The target is a DUF416 family protein from Sphingobacteriaceae.

Target sequence: MTVSEFTPILTRQINGLTNEQAVDFGLNICRRLLPEYIDFSQRNNWGDPDTLEDSIKFCIQNKTFQNVQFDKAKEFHEAVGLVIPDMDDFGDLDSSYALNASCAVLELLEFFLDGDKTHVLNISTYMTDTVDFKISETEPELTNEELDNHEKIVKELKYQLDLLKNNVA

Starting antibody Fv, numbered sequentially along each chain: VH: EVQLVESGGGLVQPGGSLRLSCAASGFDLSYWRIHWVRQAPGKGLEWVASIRPNRDRTYYADSVKGRFTISADTSKNTAYLQMNSLRAEDTAVYYCARFWQGAFIRSFGDYWGQGTLVTVSS VL: DIQMTQSPSSLSASVGDRVTITCRASQSVFFRVAWYQQKPGKAPKLLIYSARYLASGVPSRFSGSRSGTDFTLTISSLQPEDFATYYCQQWLFNSTTFGEGTKVEIK

A model of the two together, with the target as the first chain:
Amino acid sequence: MTVSEFTPILTRQINGLTNEQAVDFGLNICRRLLPEYIDFSQRNNWGDPDTLEDSIKFCIQNKTFQNVQFDKAKEFHEAVGLVIPDMDDFGDLDSSYALNASCAVLELLEFFLDGDKTHVLNISTYMTDTVDFKISETEPELTNEELDNHEKIVKELKYQLDLLKNNVA
Amino acid sequence: EVQLVESGGGLVQPGGSLRLSCAASGFDLSYWRIHWVRQAPGKGLEWVASIRPNRDRTYYADSVKGRFTISADTSKNTAYLQMNSLRAEDTAVYYCARFWQGAFIRSFGDYWGQGTLVTVSS
Amino acid sequence: DIQMTQSPSSLSASVGDRVTITCRASQSVFFRVAWYQQKPGKAPKLLIYSARYLASGVPSRFSGSRSGTDFTLTISSLQPEDFATYYCQQWLFNSTTFGEGTKVEIK
Repeated sequence: MTVSEFTPILTRQINGLTNEQAVDFGLNICRRLLPEYIDFSQRNNWGDPDTLEDSIKFCIQNKTFQNVQFDKAKEFHEAVGLVIPDMDDFGDLDSSYALNASCAVLELLEFFLDGDKTHVLNISTYMTDTVDFKISETEPELTNEELDNHEKIVKELKYQLDLLKNNVA
Repeated sequence: EVQLVESGGGLVQPGGSLRLSCAASGFDLSYWRIHWVRQAPGKGLEWVASIRPNRDRTYYADSVKGRFTISADTSKNTAYLQMNSLRAEDTAVYYCARFWQGAFIRSFGDYWGQGTLVTVSS
Repeated sequence: DIQMTQSPSSLSASVGDRVTITCRASQSVFFRVAWYQQKPGKAPKLLIYSARYLASGVPSRFSGSRSGTDFTLTISSLQPEDFATYYCQQWLFNSTTFGEGTKVEIK
């Protein structure tokens, strides 16, 4: 299954989720990306992993969308924005993984603020782009067809669809 | 509805100054990158400057460093481009555009204003 | 600065033709390339993001691809409404760069 085939399927399935199921899907990805931010923060002595972890905890506690504290969600959104790395400050591309990890958390908070499931689609794309980035650094001569069929990409797409089957079931 | 509206263009003498405004509506400017991109008559697009308002970070093309200053007033949801020591080659339509904060997914101008014309002529 | 060398500068083609426009980055920019369409008197419109994905509402006849530092915009079957100038843009760092543009004229 290619990314082009995956995206319409993912979109339909995400739109059919409850808000709680959509948050659970987003949380899975945010947690899988979080180590990239933690590693970056330690190597560079910069950032604040606790802000991302506290934001994830907030999303867990509020995933039923009953009595969501929108002021609190906005506070976490602002705090996460301040700890997103700027690639120019670090002089290389290693910050890109930490950038995607922090942006995924930001998207999940935005989902709480406006209810738009497009944010959850964006979280999936941050994960797919992170996998693509790592491949393109090590195998820069690959064509679009070779990337679409790359074992690491195919594995990630299948994993995300399996998560949706388990949540719906 | 997301909108960006540029204003402040006009005719100015070489060596003069002009201040452009980019009024944003339908989104909170402080969570977005705002870019100024210009287009000289009959020419292509040229990036000029950008700002991350919530990080108070500014970036400039070499052609305008030291002469132009980008800023934002988040309370007015407006970005600005102060242009000093203007030259004939600064004559262009100036667009503001919204770019997303992320590095990979939305590193592109998804909403652009209609542009404002700056003419630098004796 | 990262330079984006875009070619050709202009082309003429018939309705139904396959059109290919290329950009070469002066260094690796990974997939951080966008393609824009601009019609006279209008602001640019996003067509392709991340080198290969269609923006919302863009017809499927448009596609993008990457080979190393070479990026390609393809229109598989040119339509009369595709008369425009096309720009590539790289976004690797906070400074961004555009290609010089390709004017597409319909015969």

None of these binders has been made or tested, so every structure and binding effect is a computed prediction.

## Round 1: Light-chain CDR2

Problem: Light-chain Arg52 forms salt bridges with target Asp132 and Asp148, and Tyr53 rests on target Val3. Are R52S and Y53E likely to make the binder stickier?

Solution: No, likely much less sticky, with no reliable binding position. Trading a positive charge for a negative one near aspartates may cause repulsion, though either swap could be responsible.

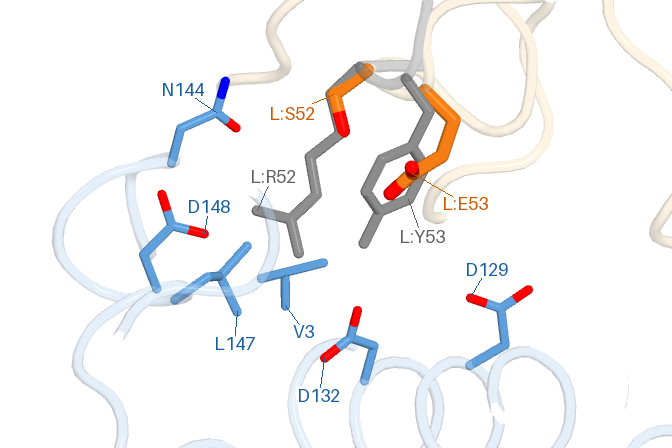
Light-chain R52S and Y53E overlaid on the earlier pose near target Val3, Asp132 and Asp148, with old side chains gray, new ones orange and target residues blue. Each close-up shows one of several predicted models, with close polar atoms joined by dashes; only those that persist from model to model count as bonds in the text.

## Round 2: A tyrosine and a leucine

Problem: Heavy-chain Tyr59 hydrogen-bonds to target Asp86, while light-chain Leu92 grazes target Met87. Which way do Y59I and L92Q shift predicted affinity?

Solution: Downward, and the pose becomes uncertain. Isoleucine has no hydroxyl to offer the aspartate, which may explain part of the drop.

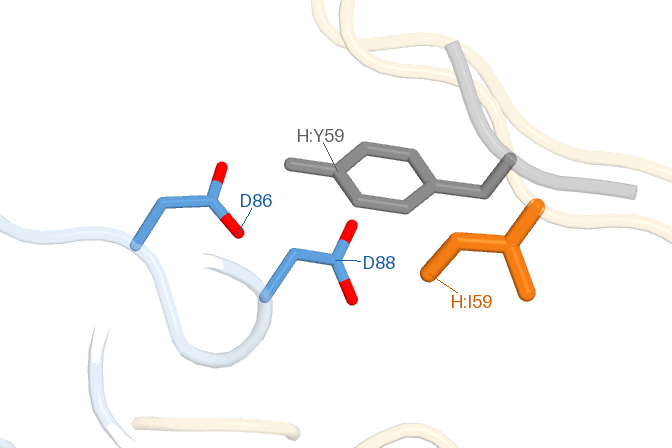
Heavy-chain Y59I beside target Asp86 and Asp88.

## Round 3: Light-chain phenylalanines

Problem: Light-chain Phe30 lies against target Leu93, Phe133 and Glu137, and Phe93 against target Asp88. Do F30I and F93I enhance predicted affinity over the current lead?

Solution: No, it is greatly diminished, and no dependable pose emerges. Branched side chains may not replace the broad surface of one or both rings.

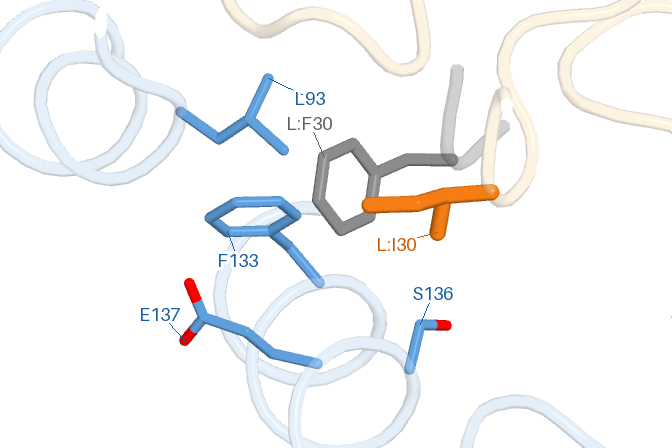
Light-chain F30I near target Leu93, Phe133 and Glu137.

## Round 4: Light-chain 30 and 50

Problem: Light-chain F30L replaces the same ring over target Phe133, while S50Y enlarges a light-chain serine with no steady contact. Does the pair help or harm predicted binding?

Solution: It harms badly, leaving the placement unresolved. Leucine may cover too little surface, or the tyrosine may crowd the interface.

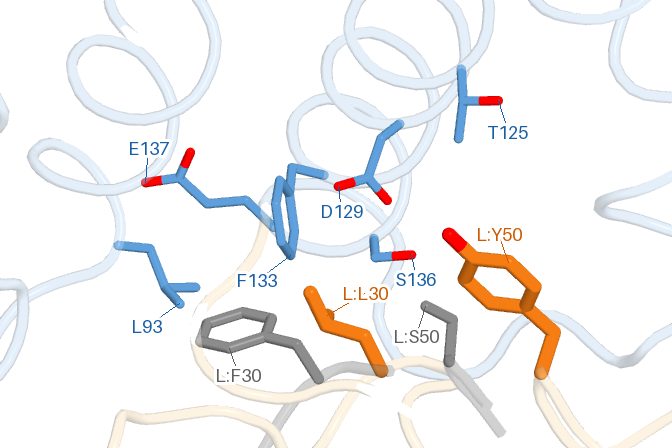
Light-chain F30L and S50Y near target Leu93, Asp129 and Phe133.

## Round 5: Adding a hydroxyl

Problem: Heavy-chain Ala103, in CDR3, brushes target Leu99. Is A103S likely to make the binder stickier?

Solution: No, likely about unchanged, so the starting design remains the current lead. Serine meets target Tyr126, but heavy-chain Phe104 loses target Ser96 and Phe133, and light-chain Phe30 also loses Phe133. Gain and loss may cancel.

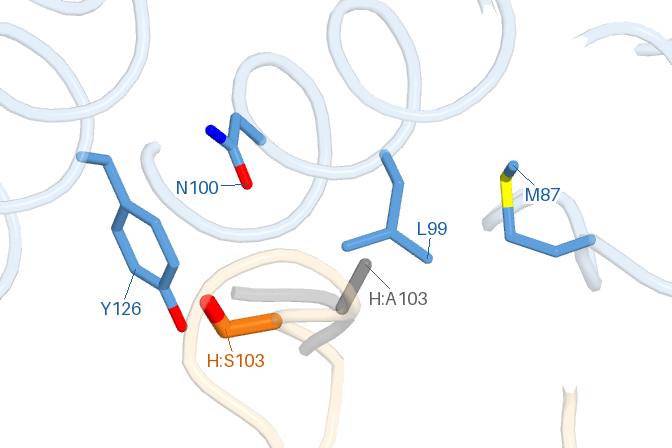
Heavy-chain A103S near target Leu99 and Tyr126.

## Round 6: Heavy-chain CDR3

Problem: Heavy-chain Phe104 touches target Ser96, Asn100, Asp129 and Phe133, while Ser107 has no lasting contact. Where do F104P and S107F move predicted affinity?

Solution: Upward, and both swaps enter the current lead. Neither new residue holds a steady contact, but light-chain Arg32 now reaches target Phe133. Proline may stiffen the loop or make room for that arginine, though the two swaps cannot be credited separately.

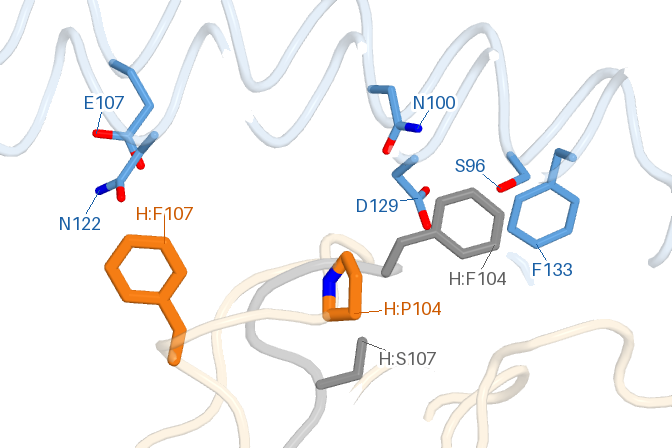
Heavy-chain F104P and S107F near target Ser96, Asn100, Asp129 and Phe133.

## Round 7: Arginine to valine

Problem: Light-chain Arg32 hydrogen-bonds to target Ser96, pairs with Asp129 and leans on Phe133. Does R32V enhance predicted affinity?

Solution: No, it is diminished. Valine makes no steady contact and the binder shifts, bringing heavy-chain Arg55 to target Gly81 and Ile84, and heavy-chain Pro104 to target Phe133. These gains apparently cannot replace arginine's reach and charge.

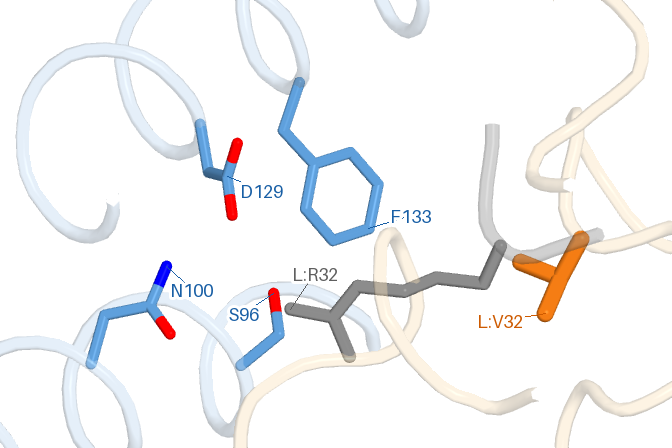
Light-chain R32V near target Ser96, Asp129 and Phe133.

## Round 8: Light-chain 31 and 53

Problem: Light-chain Phe31 touches target Ser136 and Leu147, while Tyr53 touches target Val3 and hydrogen-bonds to Asp132. Do F31V and Y53R help or harm predicted binding?

Solution: They harm it. Valine meets target Phe133, Ser136 and Glu137, and arginine pairs with Asp129 and Asp132. However, the pose moves: heavy-chain Tyr59 loses target Asp86 and Asp88, and light-chain Arg32 leaves target Phe133. The new salt bridges seem not to repay those losses.

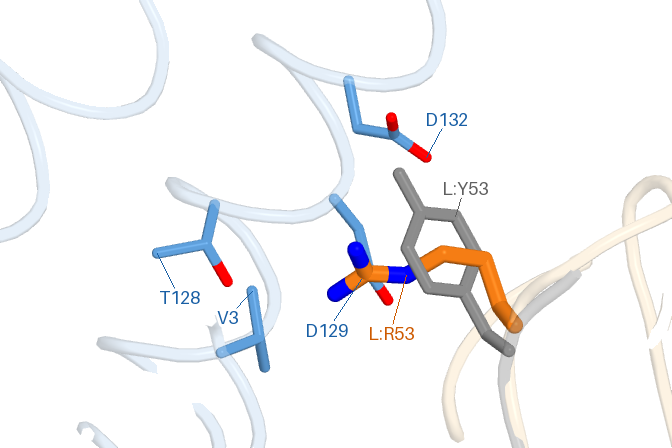
Light-chain Y53R near target Val3, Asp129 and Asp132, with the old binder laid onto the new pose.

## Round 9: Arginine to serine

Problem: Light-chain Arg52 pairs with target Asp132 and Asp148 and touches Asn144 and Leu147. Is R52S alone likely to make the binder stickier?

Solution: Yes, likely stickier, and it joins the current lead. Serine only skims target Thr7, but light-chain Tyr49 and Tyr53 gain hydrogen bonds to target Asn122 and the Leu121 backbone, respectively. Heavy-chain Asn54 also reaches target Leu82. The smaller side chain may let the binder settle better. This casts suspicion on Y53E in round 1, although heavy-chain CDR3 differed then.

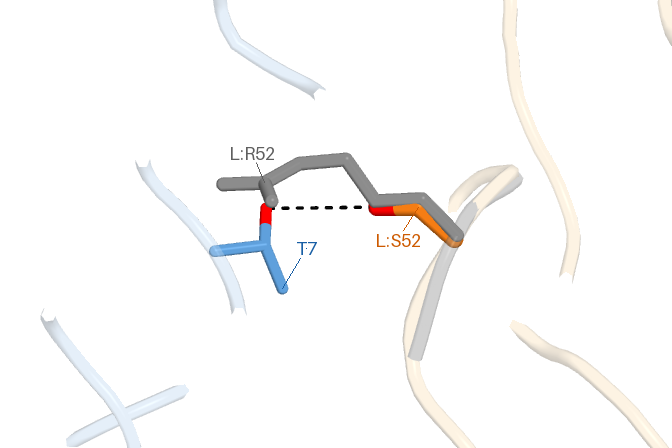
Light-chain R52S near target Thr7, with the old binder laid onto the new pose.

## Round 10: Two hydrophobic positions

Problem: Heavy-chain Ile105 sits against target Thr125, Tyr126 and Asp129. Light-chain Phe30 now covers target Asp132, Phe133 and Ser136. Which way do I105N and F30L shift predicted affinity?

Solution: Sharply downward, without a trustworthy pose. Polar asparagine may suit that helix face poorly, and leucine may again be an inadequate substitute for the ring.

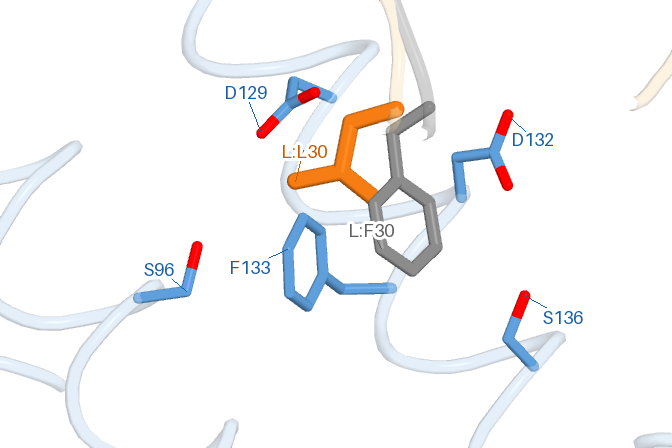
Light-chain F30L overlaid on the earlier pose near target Asp132, Phe133 and Ser136.

## Round 11: One larger, one smaller

Problem: Heavy-chain Tyr31 touches target Glu78, and Ala103 touches target Leu99. Do Y31W and A103G enhance predicted affinity?

Solution: Yes, it is enhanced, and both carry forward. Tryptophan spans target Glu78 and Leu82, the glycine backbone hydrogen-bonds to target Tyr126, and heavy-chain Arg106 reaches target Asn122. Broader ring coverage, a closer-fitting loop or both could account for the gain.

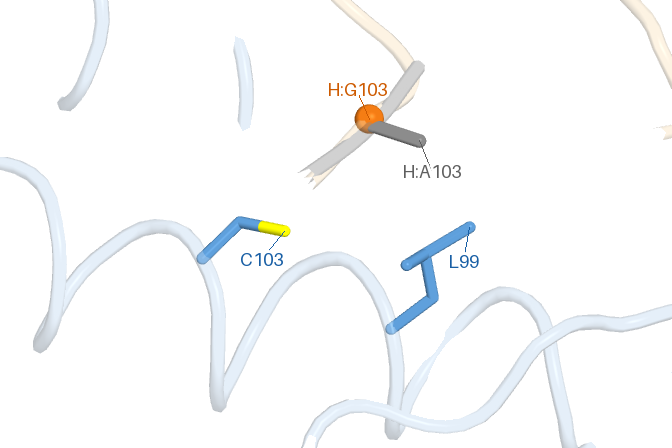
Heavy-chain A103G near target Leu99 and Cys103.

## Round 12: Heavy-chain CDR2

Problem: Heavy-chain Arg52 hydrogen-bonds to the backbone of target Gly81 and Ile84 and pairs with Asp86. Heavy-chain Arg55 rests on target Leu82 and hydrogen-bonds to its backbone. Do R52M and R55V help or harm predicted binding?

Solution: They harm it greatly. Methionine holds no steady contact, and valine scarcely reaches Leu82. Heavy-chain Arg57 picks up target Asp86, but heavy-chain Arg33 and Tyr59 lose it. This stretch probably needs hydrogen-bond donors, which neither new side chain supplies.

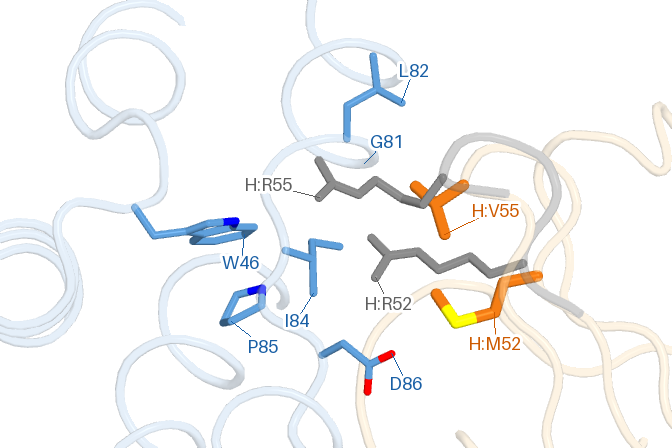
Heavy-chain R52M and R55V near target Gly81, Leu82, Ile84 and Asp86.

## Round 13: Longer side chains

Problem: Heavy-chain Ser30 has no stable contact, and Gly102 lightly touches target Ile84 and Cys103. Are S30R and G102Y likely to make the binder stickier?

Solution: No, likely far less sticky. Arginine finds no steady partner, while tyrosine presses on target Gly81, Ile84 and Leu106. Heavy-chain Trp31 loses target Glu78 and Leu82, and heavy-chain Arg52 loses its bond to Gly81. The added ring may wedge these neighbours away.

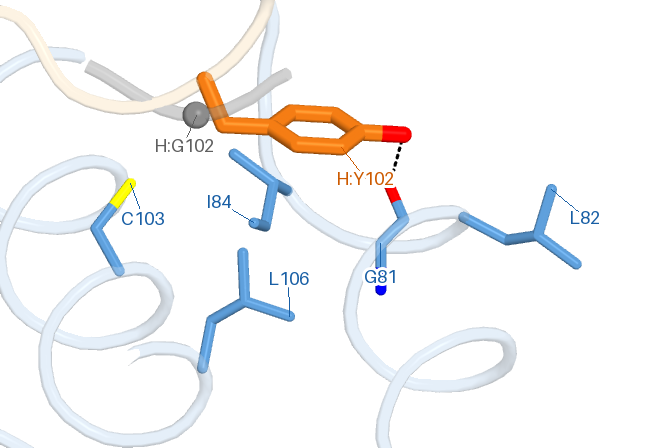
Heavy-chain G102Y near target Gly81, Ile84 and Leu106.

## Round 14: Similar chemistry

Problem: Heavy-chain Ile105 contacts target Thr125, Tyr126 and Asp129, while light-chain Arg32 engages target Ser96 and Asp129. Where do I105V and R32K move predicted affinity?

Solution: Steeply downward, with no convincing pose. Valine is shorter than isoleucine and lysine offers fewer hydrogen bonds than arginine, so either may loosen the fit around Asp129.

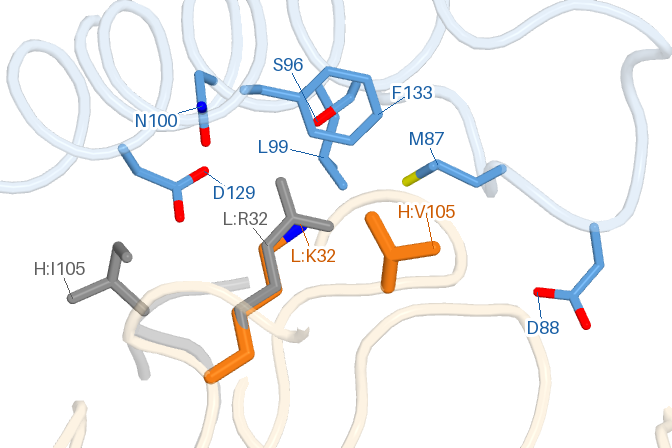
Light-chain R32K and heavy-chain I105V overlaid on the earlier pose near target Ser96, Leu99 and Asp129.

## Round 15: An arginine on each chain

Problem: Heavy-chain Arg55 holds target Leu82, and light-chain Arg32 links target Ser96 and Asp129. Do R55I and R32K enhance predicted affinity?

Solution: No, it is strongly diminished. Isoleucine only grazes Leu82, and lysine keeps Asp129 but drops Ser96. Heavy-chain Arg52 also loses target Ile84, and heavy-chain Arg33 loses target Asp86. New links from heavy-chain Arg57 to Asp86 and light-chain Thr69 to target Asn144 apparently fall short. Arginine's hydrogen bonding may matter beyond its charge.

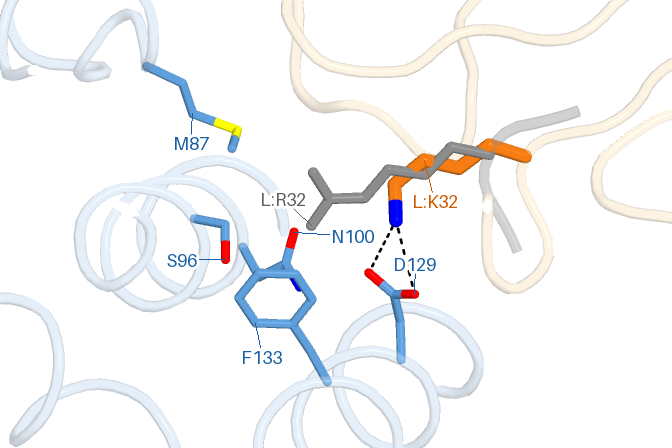
Light-chain R32K near target Ser96 and Asp129.

## What this target wants

The best design comes from round 11 and carries heavy-chain Y31W, A103G, F104P and S107F with light-chain R52S. It has a confidently modelled interface and is predicted to bind far better than the start.

Final sequence: VH: EVQLVESGGGLVQPGGSLRLSCAASGFDLSWWRIHWVRQAPGKGLEWVASIRPNRDRTYYADSVKGRFTISADTSKNTAYLQMNSLRAEDTAVYYCARFWQGGPIRFFGDYWGQGTLVTVSS VL: DIQMTQSPSSLSASVGDRVTITCRASQSVFFRVAWYQQKPGKAPKLLIYSASYLASGVPSRFSGSRSGTDFTLTISSLQPEDFATYYCQQWLFNSTTFGEGTKVEIK

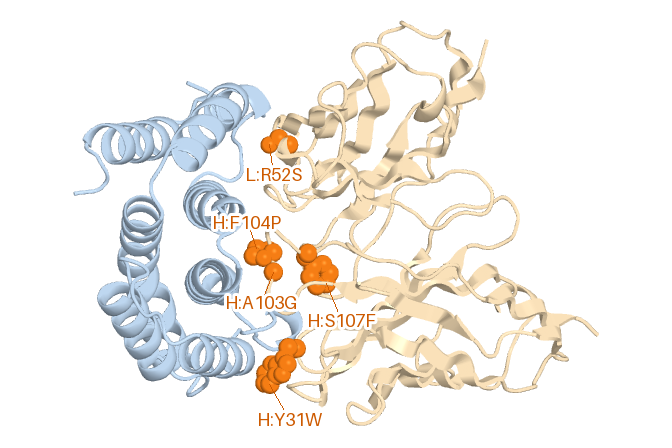
The final complex, with the target pale blue, the binder pale orange and side chains that differ from the start as orange spheres.

The predictions favor positive charges and hydrogen-bond donors along target Gly81 to Asp89, supplied by heavy-chain Arg33, Arg52, Arg55, Arg57 and Tyr59 and light-chain Asn94. Nearby, heavy-chain Trp31 covers target Glu78 and Leu82.

In heavy-chain CDR3, they favor compact residues at 102 to 104 and hydrophobic Ile105 against target Thr125 and Tyr126. Trp100 and Arg106 flank them and engage target Glu107 and Glu110, although neither was varied.

On the light chain, they favor Arg32 between target Ser96 and Asp129, a small residue at 52, and aromatic rings at 30, 31, 53 and 93. The evidence for those rings, like much of that for the heavy chain, comes from paired swaps.

The predictions argue against stripping donors from heavy-chain CDR2, adding bulk at heavy-chain 102, or replacing light-chain Tyr53 with either charge. Even on this acidic surface, a salt bridge appears worthwhile only when it lets the rest of the interface fit.